# Tuning a minibinder against a methyltransferase

Our target was methylated-DNA--protein-cysteine methyltransferase.

Target sequence: MLVLEPNKGFLRKADKKELYEAIYILTMLIPIGKVTTYKSIAKVLGVHPRLVGIALKKNKKPIIIPCHRVISSDGSIRGYSVGGKNVKKKLLEIEGVRIIGEKVDPKYIIDISEQLIS

Starting binder sequence: SKKDVEEFLQKYLRKALEAVKKNDLKLLKKVTREFAKEHKESVKREPKYKKDYEEAKNTFFLNYLLIKKEIKENQ

None of these binders was made or tested, so every structure and binding effect is a prediction.

## The middle of helix 3 and its neighbours

We begin with T59I, in the binder's third helix, where threonine rested against the target's Leu2. For T59I, predicted binding to the target was higher, and this became the baseline. Isoleucine kept Leu2 and also reached Met1, so extra nonpolar surface probably helped, even though binder Tyr64 lost target Leu116 and binder Leu66 lost target Val3.

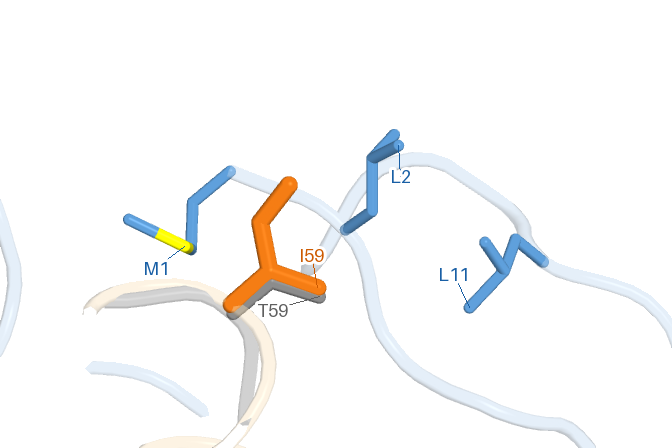
Here is T59I beside target Met1, Leu2 and Leu11, with the old side chain gray, the new one orange and the target's residues blue. Only one of the repeated predictions is pictured each time, with dashes for its possible hydrogen bonds; the description keeps to bonds found in a majority of the models.

Next came F61I, replacing a ring that lay against the target's Leu116. In the F61I variant, the modelled interaction was essentially preserved, and the baseline kept Phe61. Isoleucine touched both Leu116 and Val44 of the target, suggesting that either hydrophobic shape could serve here.

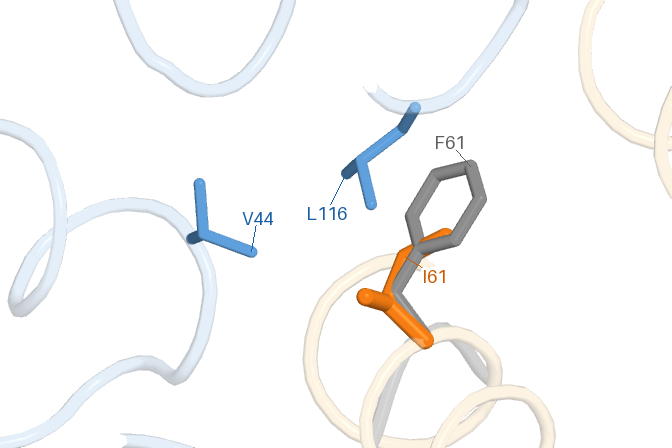
F61I is shown with target Val44 and Leu116.

T32S+K68L changed Thr32 in helix 2, which leaned on target Ile117, and Lys68 in helix 3, which grazed target Leu116. Incorporating the pair was predicted to boost affinity, and both were carried forward. Ser32 hydrogen-bonded to the backbone of Leu116, while Leu68 only brushed target Ile25. Elsewhere on the binder, Tyr64 regained Leu116, but Ile59 lost target Met1 and Leu66 lost target Glu18. The new hydrogen bond may have helped, though neither substitution was tried alone.

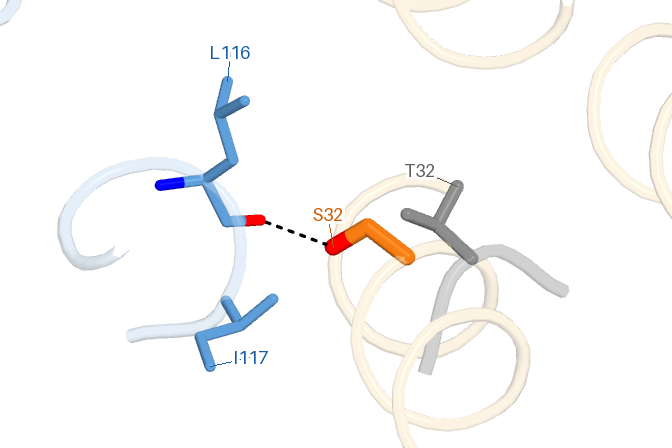
This view shows T32S with target Leu116 and Ile117.

## Along the length of helix 3

E54R+K57E swapped charges at binder positions that only skimmed the target's Lys43 and Val44, respectively. The pair was computed to be roughly binding-neutral and was not kept. Arg54 put a positive charge near the positive Lys43, and Glu57 made no lasting contact. Presumably these positions were too peripheral for their charges to matter much.

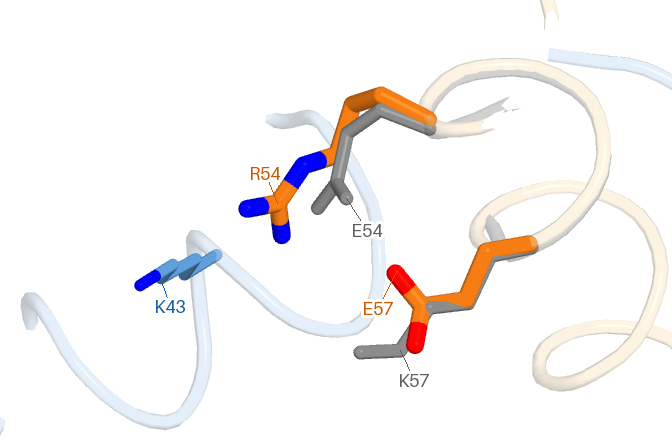
E54R+K57E appears with target Lys43.

V20L+L66F combined a helix 1 position that had no regular partner on the target with Leu66, which touched target Val3 and Glu21. This form of the binder was predicted to grip the target more tightly, and it became the baseline. Leu20 still found no partner, whereas Phe66 spread across target Val3, Glu18, Glu21 and Ile25. Binder Leu68 picked up target Leu29, while binder Leu62 and Lys69 lost packing against Leu19 and Glu21, respectively. The broader ring plausibly covered more surface, including the glutamates' hydrocarbon stems, but Leu20 might also have contributed through the fold.

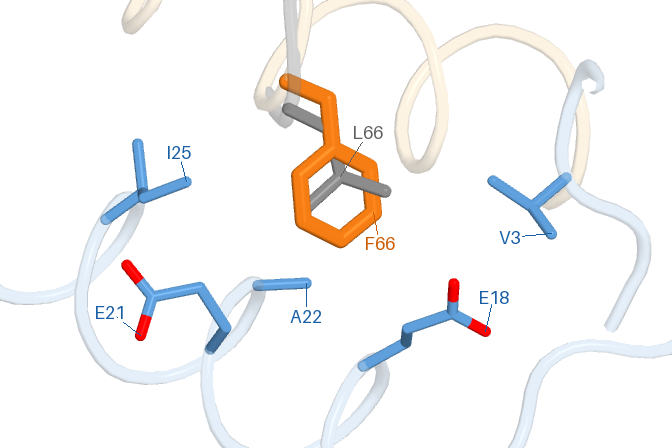
Here is L66F among target Val3, Glu18, Glu21, Ala22 and Ile25.

L65H+F66W changed that ring along with Leu65, which nestled against target Ala22, Ile25 and Leu26. Edited this way, the binder was expected to bind far less strongly, and the baseline stood. The variant could not be placed reliably on the target, so its contacts were unknown. A polar histidine may have suited that greasy patch poorly, the tryptophan may have been too bulky, or both.

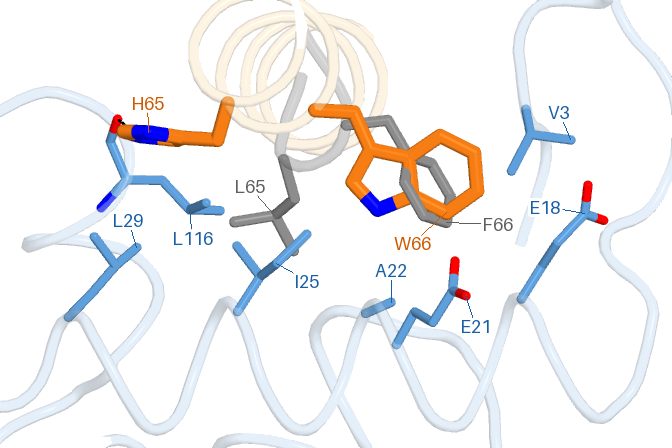
L65H+F66W is drawn with target residues including Val3, Glu21, Ala22 and Ile25.

Near the end of the helix, K72Q replaced a lysine that just reached target Leu29. For K72Q, predicted binding was about steady, so Lys72 stayed. Glutamine made no persistent contact, and apparently there had been little to lose.

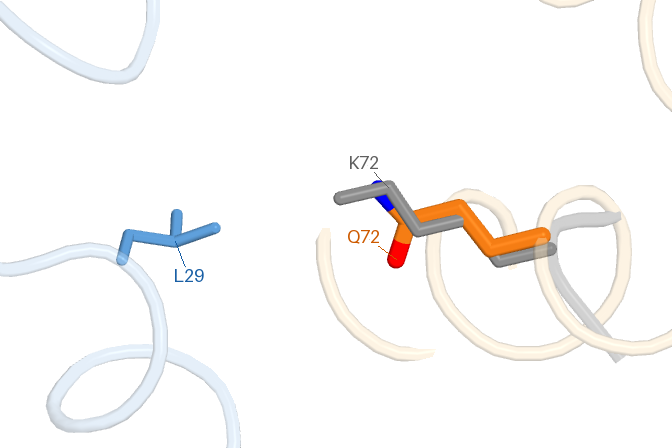
K72Q is shown near target Leu29.

## Target backbone and the nonpolar surface around it

Now consider N58Y+I59V. Binder Asn58 hydrogen-bonded to the backbone of target Lys43 and Val44 and lay against Leu45 and Gly46, while Ile59 touched target Leu2. In this variant, the modelled interaction was weakened, and it was set aside. Tyr58 contacted target Met1, Leu45 and Gly46 without the hydrogen bonds, and Val59 still met Leu2. Losing those bonds was a likely cost, although the smaller valine could have shared the blame.

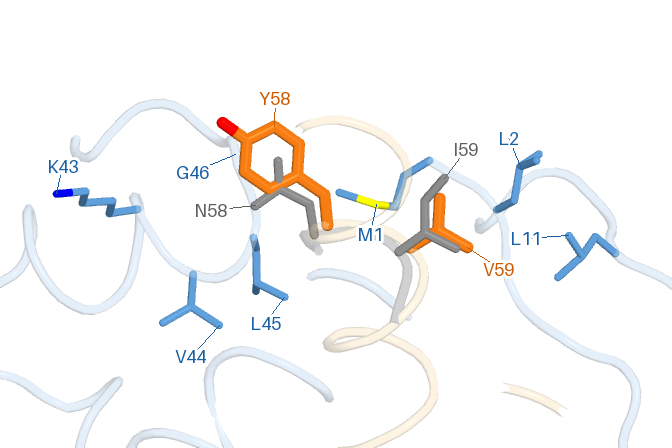
This is N58Y+I59V with target residues including Met1, Leu2, Lys43, Val44, Leu45 and Gly46.

N63Y replaced another helix 3 asparagine, one that hydrogen-bonded to the backbone of Leu2 and Leu4 in a target strand and sat against Val3 and Leu4. Incorporating N63Y was predicted to reduce affinity sharply, so Asn63 remained. Tyrosine merely grazed target Leu11, and binder Leu13, Leu17 and Phe66 lost target Leu11, Leu4 and Ile25, respectively. An asparagine amide can both donate and accept hydrogen bonds along a strand's edge. The ring seemed to forfeit that pairing and disturb its neighbours too.

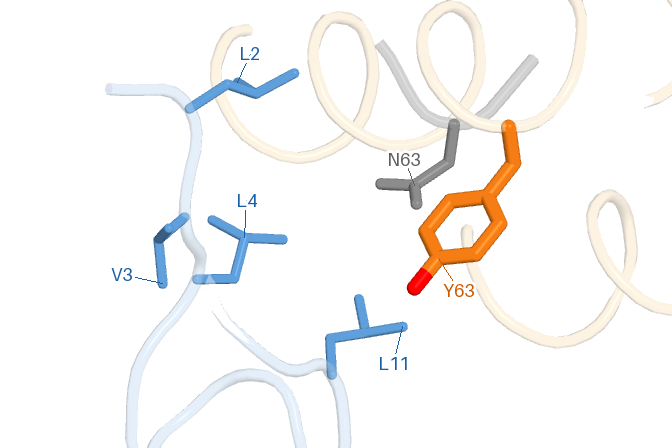
N63Y appears beside target Leu2, Val3, Leu4 and Leu11.

Y64I+L65T altered Tyr64, which lay on target Leu116, and Leu65, on the target patch of Ala22, Ile25 and Leu26. The pair was a predicted loss for binding and was dropped. Thr65 reached the same patch, but Ile64 hardly met Leu116. Binder Ser32 lost its hydrogen bond, and Leu68 left target Leu29. Binder Lys29 gained a hydrogen bond to the backbone of target Gln115 and contact with Leu116 and Ile117, evidently without making up the difference. Smaller side chains, one of them polar, probably covered these hydrophobic surfaces less well.

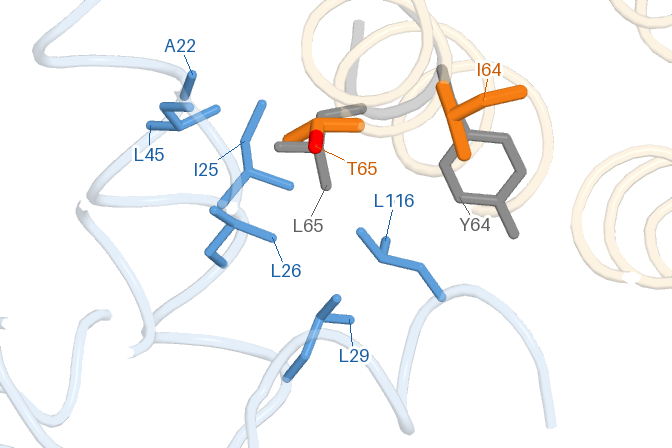
Y64I+L65T is shown with target residues including Ala22, Ile25, Leu26 and Leu116.

F61W+N63F changed the phenylalanine on target Leu116 and the asparagine bonded to the target strand. This form was predicted to grip far less tightly, leaving the baseline unchanged. Trp61 reached target Val44, Leu116 and Ile117, but Phe63 kept only its packing against Leu4. Binder Leu13 and Leu17 again lost their partners, and Leu65 lost target Ala22. The resemblance to N63Y pointed toward position 63, without clearing the tryptophan.

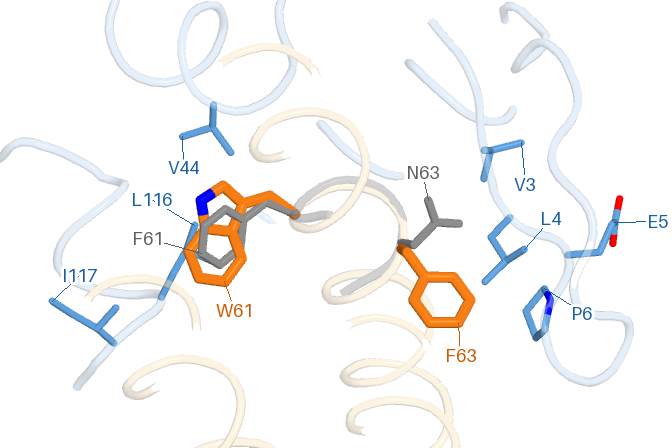
Here is F61W+N63F with target residues including Val3, Leu4, Val44, Leu116 and Ile117.

N58V+N63Y replaced both asparagines, which held the target backbone at Lys43 and Val44 and at Leu2 and Leu4. With these substitutions, the binder was expected to bind much less strongly, and neither was kept. No trustworthy arrangement of the complex emerged. N63Y alone had produced a large predicted drop, so valine's share was unclear, though its side chain cannot hydrogen-bond.

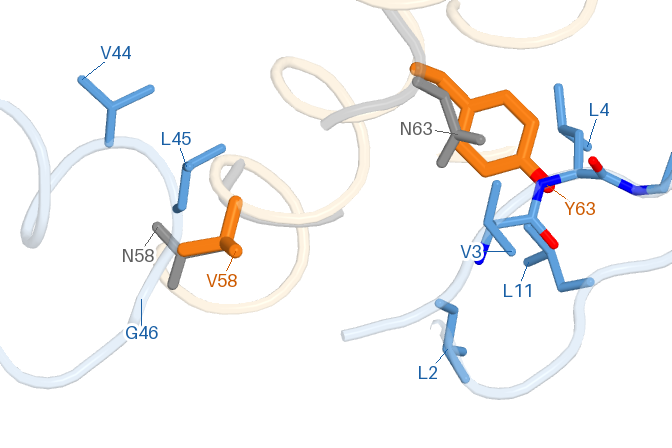
N58V+N63Y is laid onto the baseline's pose, with target residues including Leu2, Leu4, Val44 and Leu45.

## The target's amino-terminal strand and carboxyl tail

L17F+R33L involved the binder's other helices. Leu17 in helix 1 touched target Leu4, while Arg33 in helix 2 lay along target Ile117 and hydrogen-bonded to the backbone of Ser118. For this pair, computed binding was lower, and the baseline held. Phe17 met target Pro6 instead of Leu4, and Leu33 kept Ile117 but lost the hydrogen bond. Either change could have been responsible.

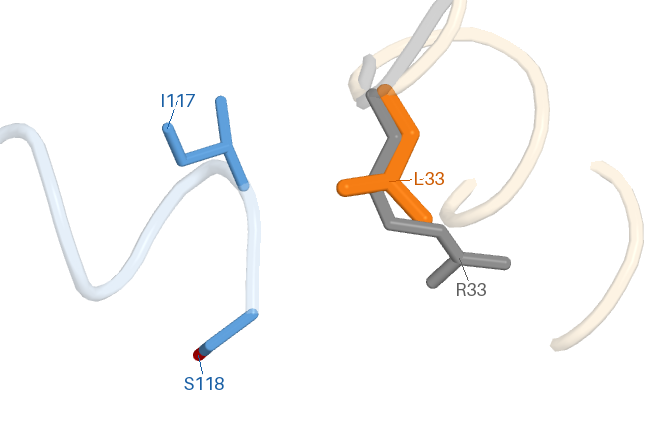
R33L is drawn with target Ile117 and Ser118.

N63I put a branched hydrocarbon in place of the amide bonded to target Leu2 and Leu4. In the N63I variant, the predicted interaction was greatly weakened, and it was not adopted. Isoleucine still sat against target Val3 and Leu4, but the hydrogen bonds were gone. That suggested that bulk alone had not explained the results with aromatic rings.

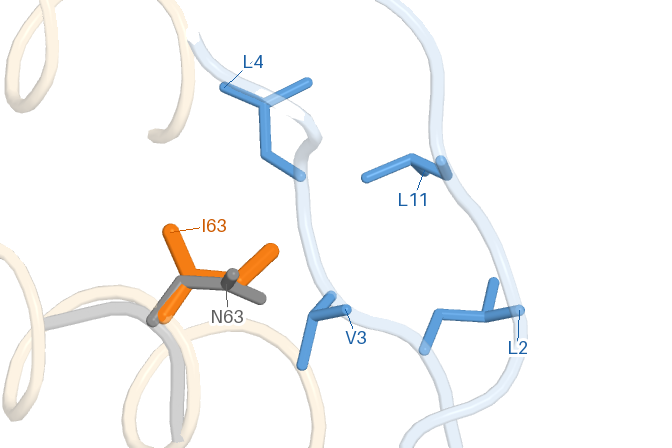
This view shows N63I with target Leu2, Val3, Leu4 and Leu11.

I59F+L62E changed Ile59, on target Leu2, and Leu62, which rested against target Met1 and Leu45. Incorporating both was predicted to reduce affinity severely, so neither went forward. The binder's position became too uncertain to read contacts from. Burying a carboxylate among nonpolar side chains is costly, which offered one explanation, but crowding by Phe59 remained possible.

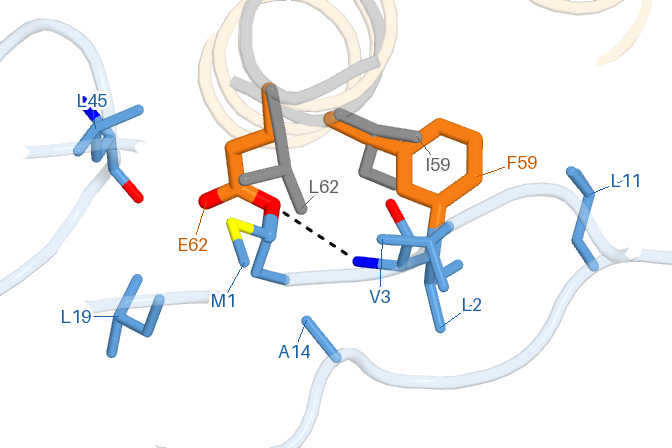
I59F+L62E appears with target residues including Met1, Leu2, Val3, Leu19 and Leu45.

N63M exchanged the asparagine on the backbone of target Leu2 and Leu4 for a flexible methionine. It was a large predicted loss for binding, and Asn63 stayed. Like isoleucine, methionine retained contact with target Val3 and Leu4 without the hydrogen bonds. Flexibility apparently could not stand in for the amide.

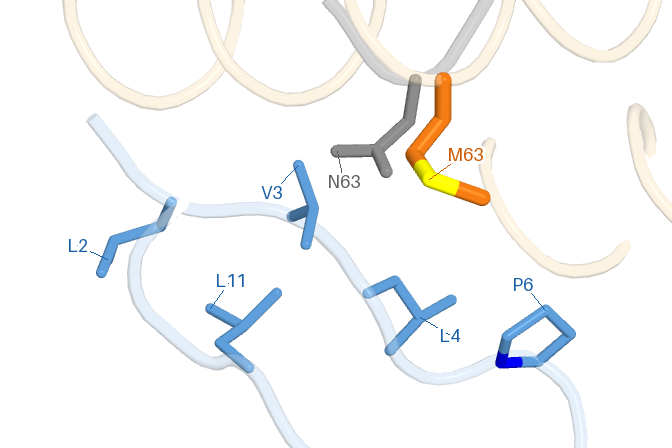
N63M is shown with target Leu2, Val3, Leu4, Pro6 and Leu11.

## The whole interface

The best design carried T32S+T59I+K68L+V20L+L66F. It was predicted to bind far better than the starting design, with a confidently modelled interface.

Final binder sequence: SKKDVEEFLQKYLRKALEALKKNDLKLLKKVSREFAKEHKESVKREPKYKKDYEEAKNIFFLNYLFILKEIKENQ

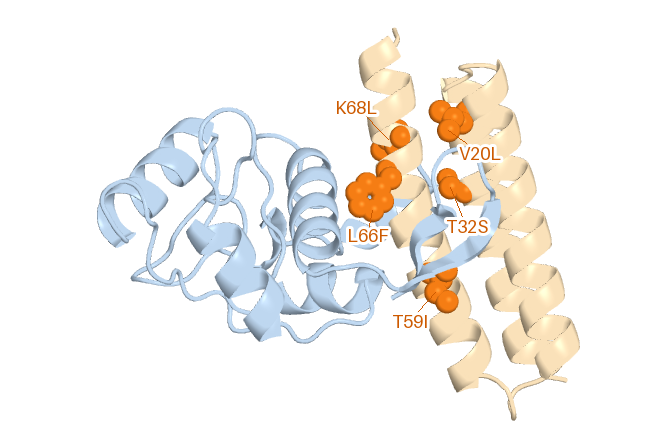
The whole final complex is shown with the target pale blue, the binder pale orange and the side chains that differ from the start as orange spheres.

So what did this target want? Most clearly, the predictions favored asparagine at binder position 63, paired with the backbone of target Leu2 and Leu4. Every replacement tried fared far worse, even when packing survived. They also favored keeping the backbone hydrogen bonds made by binder Asn58, Ser32 and Arg33, although that evidence came from paired substitutions.

Around those anchors, the predictions favored hydrophobic binder side chains: isoleucine at 59 against target Leu2, leucine at 62 against Met1 and Leu45, leucine at 65 against Ala22, Ile25 and Leu26, and phenylalanine at 66 spanning the target's strand and helix. Of these, only Ile59 was tried in isolation. Position 61 accepted phenylalanine or isoleucine, and the peripheral positions 54, 57 and 72 tolerated the charge changes tried. The designs to avoid, by these predictions, were those that put polar or charged groups in the hydrophobic centre or traded a hydrogen bond to the target's backbone for packing alone.